# Mutations in a nanobody against a DUF503 domain-containing protein

Target, a DUF503 domain-containing protein from Planctomycetota (possibly a single domain of it): MVVGILRIKLLLRGCHSLKEKRRILRSLKDQIRGKFGVSVAETDSQDSWQTAEIGVAVVGSESPFVYDVLTTISNFTRLFRGAEVCDCRTEVVEPEPD

Starting nanobody, numbered sequentially along the chain: QVQLVESGGGLVQAGGSLRLSCAASGRTSSLKSMGWFRRAPGKEREFVATIAFVWEFPFYTDSVKGRFTISRDHAKNTVSLQMNSLRPEDTAVYYCAAARSTYYVTLEENYDYWGQGTRVTVSA

Folding the sequences together gives this model.
Amino acid sequence: MVVGILRIKLLLRGCHSLKEKRRILRSLKDQIRGKFGVSVAETDSQDSWQTAEIGVAVVGSESPFVYDVLTTISNFTRLFRGAEVCDCRTEVVEPEPD
Amino acid sequence: QVQLVESGGGLVQAGGSLRLSCAASGRTSSLKSMGWFRRAPGKEREFVATIAFVWEFPFYTDSVKGRFTISRDHAKNTVSLQMNSLRPEDTAVYYCAAARSTYYVTLEENYDYWGQGTRVTVSA
Repeated sequence: MVVGILRIKLLLRGCHSLKEKRRILRSLKDQIRGKFGVSVAETDSQDSWQTAEIGVAVVGSESPFVYDVLTTISNFTRLFRGAEVCDCRTEVVEPEPD
Repeated sequence: QVQLVESGGGLVQAGGSLRLSCAASGRTSSLKSMGWFRRAPGKEREFVATIAFVWEFPFYTDSVKGRFTISRDHAKNTVSLQMNSLRPEDTAVYYCAAARSTYYVTLEENYDYWGQGTRVTVSA
């Protein structure tokens, strides 16, 4: 069993309120969940409406497949209108069997 | 190495359709994605569409969404671009590209192999 983690930092150019930020991020998260069936959450602790961070987690049987899934989600996010990807970080871990 | 051969370009009236094909040959087992870029006269080459081989997941630039469809034929190592509702601004040389990864599919520098291009002209 492997766990894939994707962290995406976003710039929300043209976002002028916290309400607008929440709407944009909800749309992005809903689309990721709907298209890929993965866990996604906001992980941003910064109090700015022009920046955000989302985290994605996926469980799989093999690392190469999990990497391909995470890169597909990152490409989808790079093409999402309303947010610009500034940074993507991927990590795949094999939890200890005991 | 991998060789890419495009076909299907030509002249078409605005509102018409064309289907481009790209056949890959050689050491194709390492490929993870194939797609299309285009260069209009006087402009830089730009991303059009790519299909990631995992889930055969398609990606499109905004200006072609809903009009273009990328697809893959596993048996023939062929990727096709169905282009509908063509506009004069779609006039360009279309290049097939292939990569050994799906990292950042919109950047041309991440593609390892390129075709010679096929010309598409859309008349008013």

All structures and changes in binding below were computed, not measured.

## Variant 1: K32H/F57N

With K32H/F57N in place, the nanobody was predicted to bind worse than the starting design, which remained the current lead. Lys32 in CDR1 had formed a salt bridge with target Asp68, and Phe57 in CDR2 had rested against target Lys35, Phe36, Thr72 and Phe76. The variant could not be placed reliably on the target. A mostly neutral histidine and a small polar asparagine may each have cost an interaction, but their effects were not separated.

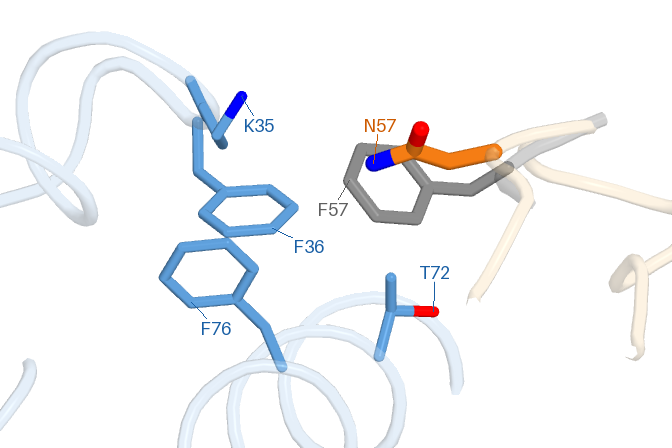
F57N laid onto the earlier pose, with the old side chain gray, the new one orange, and target Lys35, Phe36, Thr72 and Phe76 blue. In every panel, a dashed line is a polar contact in that particular model; a bond that most other predictions lack is treated as absent in the text.

## Variant 2: T106F

In the T106F variant, the modelled interaction was about as strong as before. Thr106 in CDR3 had touched target Leu79, and phenylalanine reached both Leu79 and Arg78. The extra contact brought no evident benefit, and the mutation was not kept.

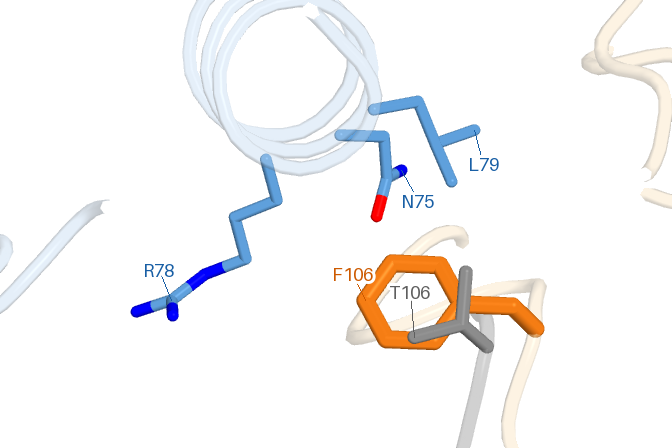
T106F beside target Asn75, Arg78 and Leu79.

## Variant 3: F59Y

The F59Y change seemed to hurt predicted binding and was dropped. Phe59 in CDR2 had sat among Thr72, Asn75, Phe76 and Leu79 on a helical face of the target. No dependable pose emerged with tyrosine. Its only addition was a hydroxyl, which may have lacked room or a hydrogen-bond partner in this partly hydrophobic site.

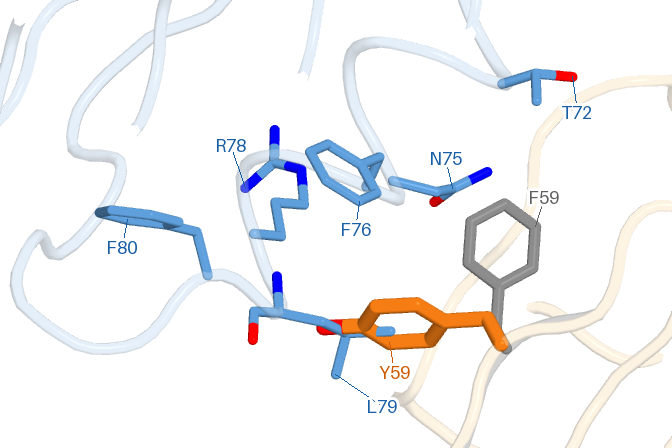
F59Y laid onto the earlier pose, near target Thr72, Asn75, Phe76 and Leu79.

## Variant 4: F59V

With F59V, the nanobody was expected to bind worse than the current lead, and its placement was uncertain. Valine kept the position hydrophobic but was probably too short to span target Thr72 to Leu79 as the ring had. Phe59 stayed.

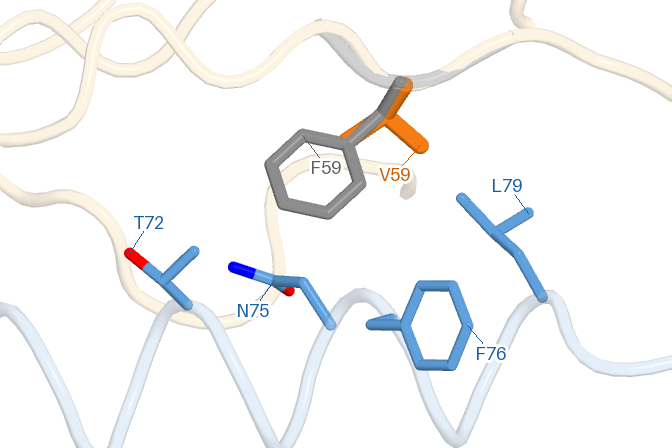
F59V overlaid on the earlier pose, with target Thr72, Asn75, Phe76 and Leu79.

## Variant 5: F57L/Y103K

In the F57L/Y103K variant, the computed interaction weakened, and neither mutation was kept. Leucine removed the ring that had lain against target Phe36 and Phe76, while lysine put a charge in CDR3 where Tyr103 had only grazed target Asn75. Lost aromatic packing was a plausible cause, but with two mutations and no reliable pose it could not be singled out.

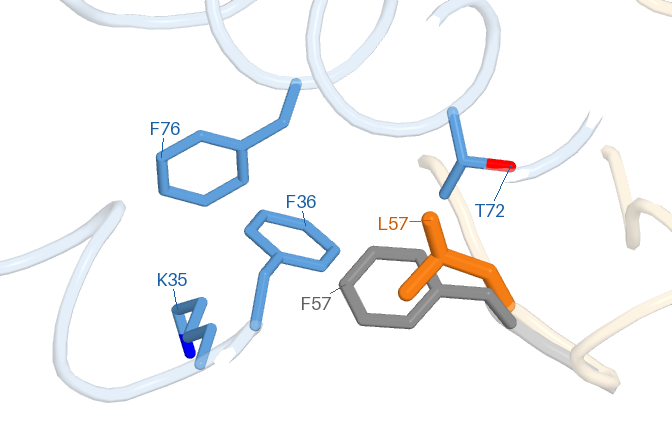
F57L laid onto the earlier pose, with target Lys35, Phe36, Thr72 and Phe76.

## Variant 6: W55E

The W55E change appeared to harm modelled binding, leaving the current lead unchanged. Trp55 in CDR2 had covered a hydrophobic patch formed by target Phe36, Phe65 and Val69. The variant had no well-defined pose. A carboxylate would probably be costly to bury against these nonpolar side chains, which cannot replace the water it gives up.

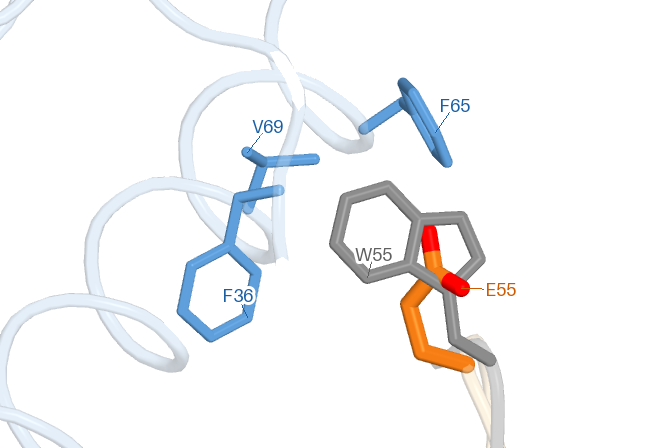
W55E overlaid on the earlier pose, facing target Phe36, Phe65 and Val69.

## Variant 7: A52K/Y104F

With A52K/Y104F in place, predicted binding was worse, and the pair was set aside. Ala52 in CDR2 had just brushed target Thr72. Tyr104 in CDR3 had leaned on target Arg78 and hydrogen-bonded to it, and had made a backbone hydrogen bond to target Asn75. Lysine may have crowded the interface, and phenylalanine lacked the tyrosine hydroxyl, but there was no trustworthy pose in which to check either idea.

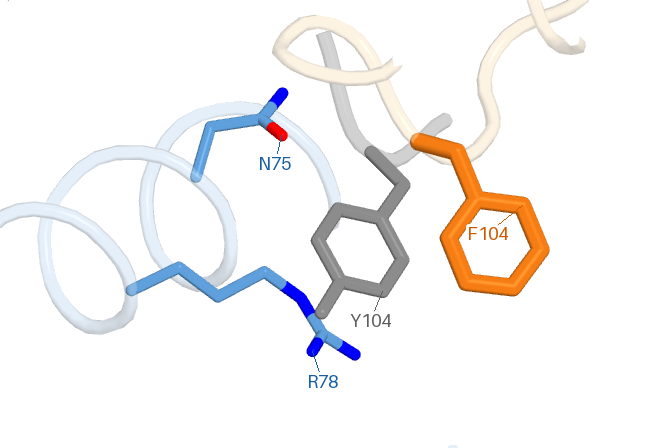
Y104F laid onto the earlier pose, beside target Asn75 and Arg78.

## Variant 8: T102M

In the T102M variant, the predicted interaction strengthened, and this design became the current lead. Thr102 in CDR3 had hydrogen-bonded to target Thr71. Methionine packed against that residue instead and kept the backbone hydrogen bond to target Asn75, although the nanobody's Tyr104 lost its own backbone bond to Asn75. The exchange suggested that nonpolar contact at Thr71 was worth more than a hydrogen bond that water could also supply.

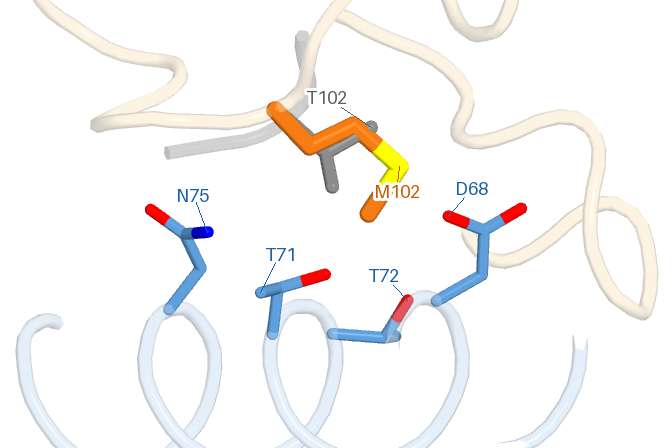
T102M with target Asp68, Thr71, Thr72 and Asn75.

## Variant 9: W55L

The W55L change seemed to help predicted binding greatly, and it joined T102M in the current lead. Tryptophan had pressed against target Phe36, Phe65 and Val69, whereas leucine touched them only lightly. These contacts did not explain the gain. A smaller hydrophobic side chain may have let the loop settle more comfortably, but that remained conjecture.

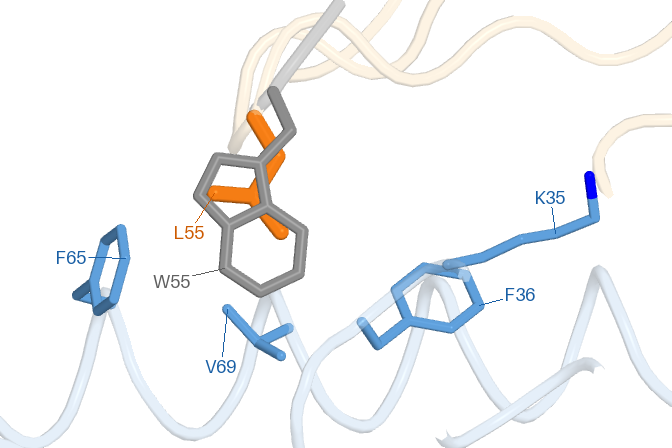
W55L near target Lys35, Phe36, Phe65 and Val69.

## Variant 10: F57I

With F57I added, the nanobody was predicted to bind far worse than the current lead, so Phe57 was retained. Isoleucine still met target Phe36 and Thr72 but no longer reached Lys35 or Phe76. Elsewhere in the nanobody, Leu55 gained packing against target Phe36, and Tyr104 lost its hydrogen bond to target Arg78. A branched aliphatic side chain apparently could not cover the site as the flat ring had.

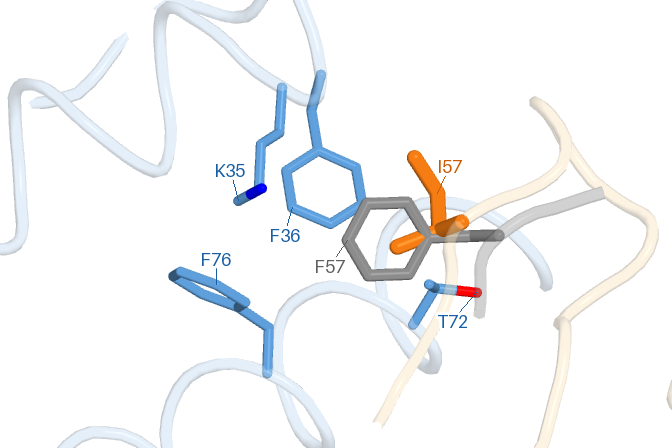
F57I among target Lys35, Phe36, Thr72 and Phe76.

## Variant 11: L55R

In the L55R variant, the modelled interaction was much weaker, and no convincing pose was found. Arginine brought a long, charged side chain to where leucine had skimmed target Phe36, Phe65 and Val69. Together with W55E, this suggested that the patch disfavored charge of either sign. Leu55 stayed.

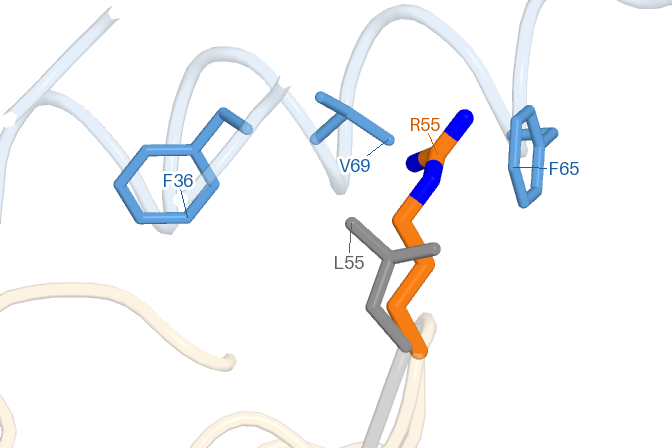
L55R laid onto the earlier pose, facing target Phe36, Phe65 and Val69.

## Variant 12: F59N

The F59N change appeared to hurt computed binding severely and was discarded. The variant's position on the target was unresolved, but a small amide was unlikely to replace the ring's packing against target Thr72, Asn75, Phe76 and Leu79. With tyrosine and valine also faring worse, the site seemed to prefer an unsubstituted aromatic ring.

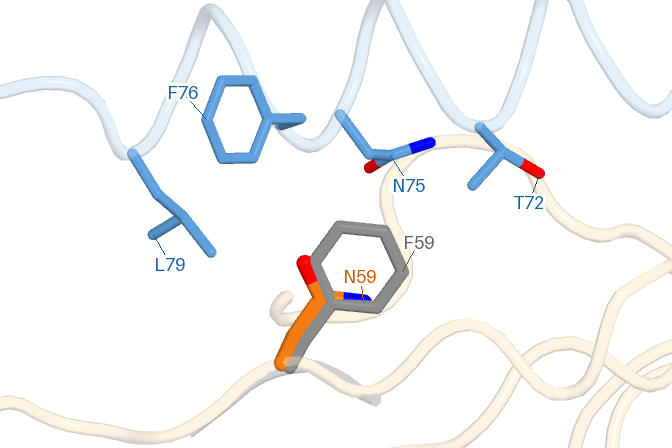
F59N overlaid on the earlier pose, with target Thr72, Asn75, Phe76 and Leu79.

## Variant 13: Y104A

With Y104A in place, binding was expected to be worse, and the current lead kept Tyr104. Alanine regained the backbone hydrogen bond to target Asn75 but gave up both the packing and the hydrogen bond with target Arg78. The backbone bond apparently did not make up for losing tyrosine, whose ring is a common partner for arginine.

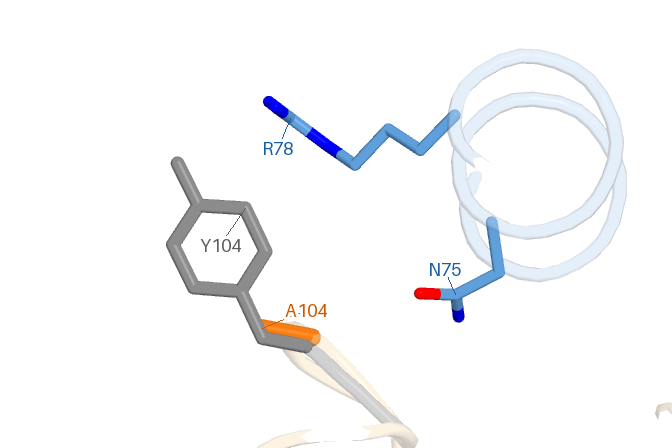
Y104A beside target Asn75 and Arg78.

## Variant 14: V105S

In the V105S variant, the predicted interaction weakened sharply, and the mutation was dropped. Val105 in CDR3 had nestled against target Asn75 and made a backbone hydrogen bond to it. Serine could in principle make the same bond, yet it gave no reliable pose. Valine's branched, nonpolar side chain may have both supplied packing and held the backbone in position.

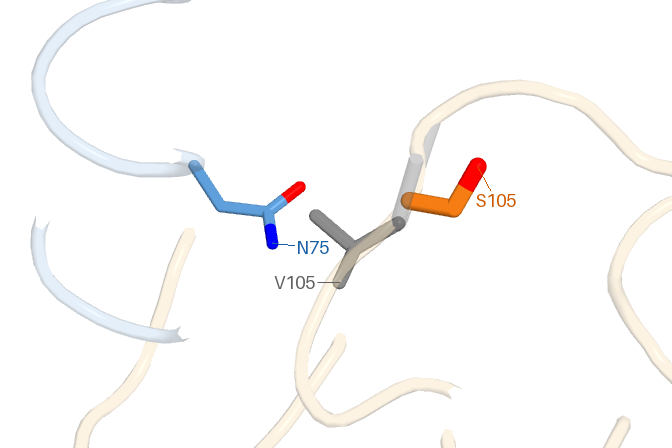
V105S laid onto the earlier pose, next to target Asn75.

## Variant 15: L55I/Y104W

The L55I/Y104W change seemed to hurt modelled binding and was not carried forward. Ile55 packed against target Phe36, Phe65 and Thr72, where leucine's contacts had been light. Trp104 stayed on target Arg78 without tyrosine's hydrogen bond, and the nanobody's Met102 lost a contact it made with target Asp68 in the current lead. Neither mutation could be blamed alone, but closer packing at position 55 again failed to signal a better design.

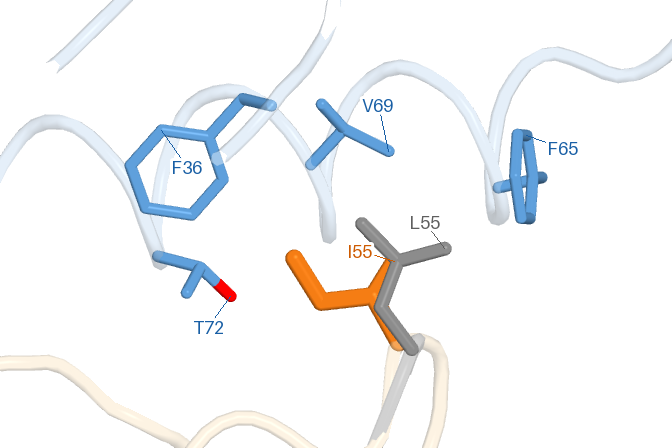
L55I with target Phe36, Phe65, Val69 and Thr72.

## Variant 16: M102D/Y103T

With M102D/Y103T, the nanobody was predicted to bind far worse, and the current lead stood. Met102 had lain against target Asp68 and Thr71 with a backbone bond to target Asn75, which the nanobody's Tyr103 only grazed. The variant could not be positioned with confidence. Aspartate may have lost the packing and been repelled by Asp68, though Y103T could also have contributed.

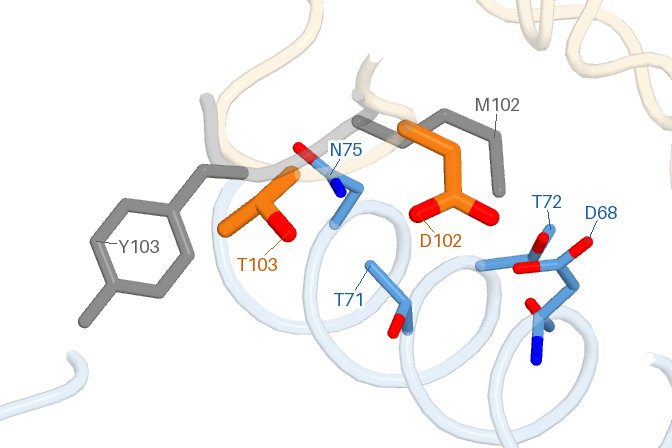
M102D/Y103T overlaid on the earlier pose, with target Asp68, Thr71, Thr72 and Asn75.

## Variant 17: F57W

In the F57W variant, the computed interaction was greatly weakened, so Phe57 stayed. Tryptophan kept contact with target Lys35, Phe36 and Thr72 but lost Phe76, as isoleucine had. Being aromatic was evidently not enough, and the site seemed to fit the size and shape of phenylalanine.

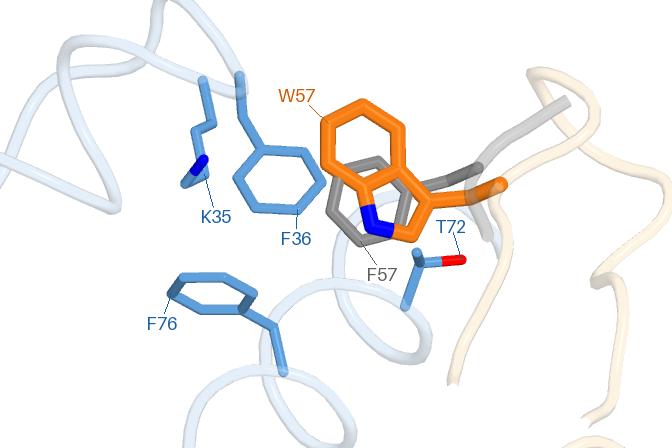
F57W among target Lys35, Phe36, Thr72 and Phe76.

## Variant 18: M102L/T106D

The M102L/T106D change appeared to help predicted binding, and both mutations entered the current lead. Leu102 kept methionine's packing against target Asp68 and Thr71 and its backbone bond to target Asn75. Asp106 still touched target Leu79 and added a salt bridge to target Arg78, which lost its hydrogen bond with the nanobody's Tyr104. The new charge pair was a plausible source of the gain, but neither mutation was tried alone.

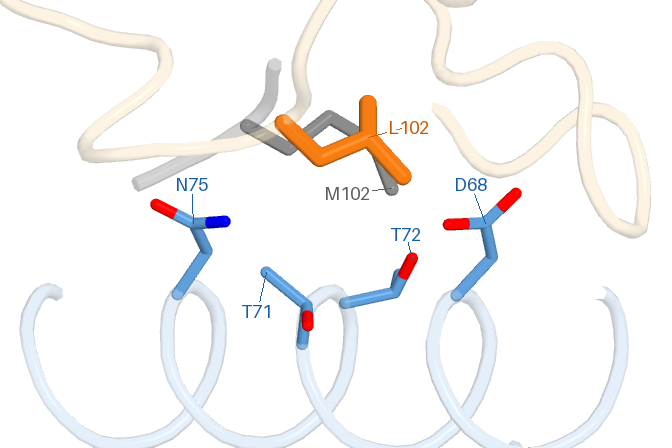
M102L with target Asp68, Thr71, Thr72 and Asn75.

## Final design: W55L/T102L/T106D

The best design carried W55L/T102L/T106D relative to the start. It was predicted to bind far better than the starting nanobody, and its interface was modelled with confidence.

Final sequence: QVQLVESGGGLVQAGGSLRLSCAASGRTSSLKSMGWFRRAPGKEREFVATIAFVLEFPFYTDSVKGRFTISRDHAKNTVSLQMNSLRPEDTAVYYCAAARSLYYVDLEENYDYWGQGTRVTVSA

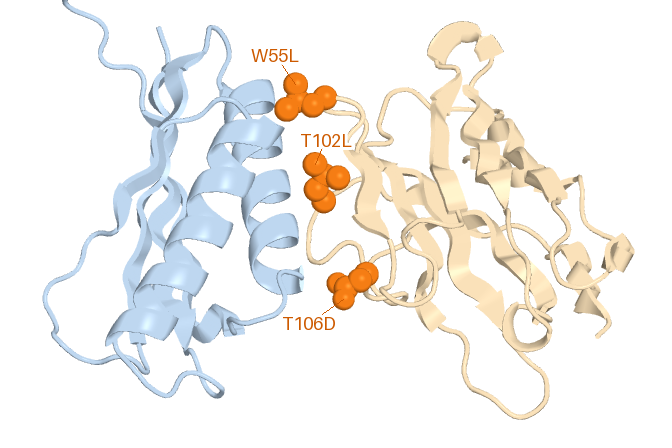
The final complex, with the target pale blue, the nanobody pale orange and the side chains that differ from the start as orange spheres.

## What the predictions favored

Against this largely helical surface, the predictions favored a hydrophobic CDR2. Phe57 covered target Lys35, Phe36, Thr72 and Phe76, while Phe59 covered target Thr72, Asn75, Phe76 and Leu79. Every variant that replaced either ring fared worse. At position 55, beside target Val69, leucine was strongly preferred to tryptophan.

In CDR3, they favored methionine or leucine at 102 against target Thr71, tyrosine at 104 against target Arg78, and valine at 105 against target Asn75, which also made backbone hydrogen bonds with positions 102 and 105. Aspartate at 106, paired with target Arg78, was favored in combination with Leu102.

The nanobody's Lys32 and framework Asp62 formed salt bridges with target Asp68 and Arg81, respectively, and its Val54 lay against target Phe65 and Asp68. None of these three was mutated alone, so their individual worth remained unknown.

The predictions argued against charge at 55, alanine at 104 and serine at 105, and, less certainly, against aspartate at 102. They also gave no support to adding bulk just to gain contact, since larger rings at 55, 57 and 106 brought no advantage.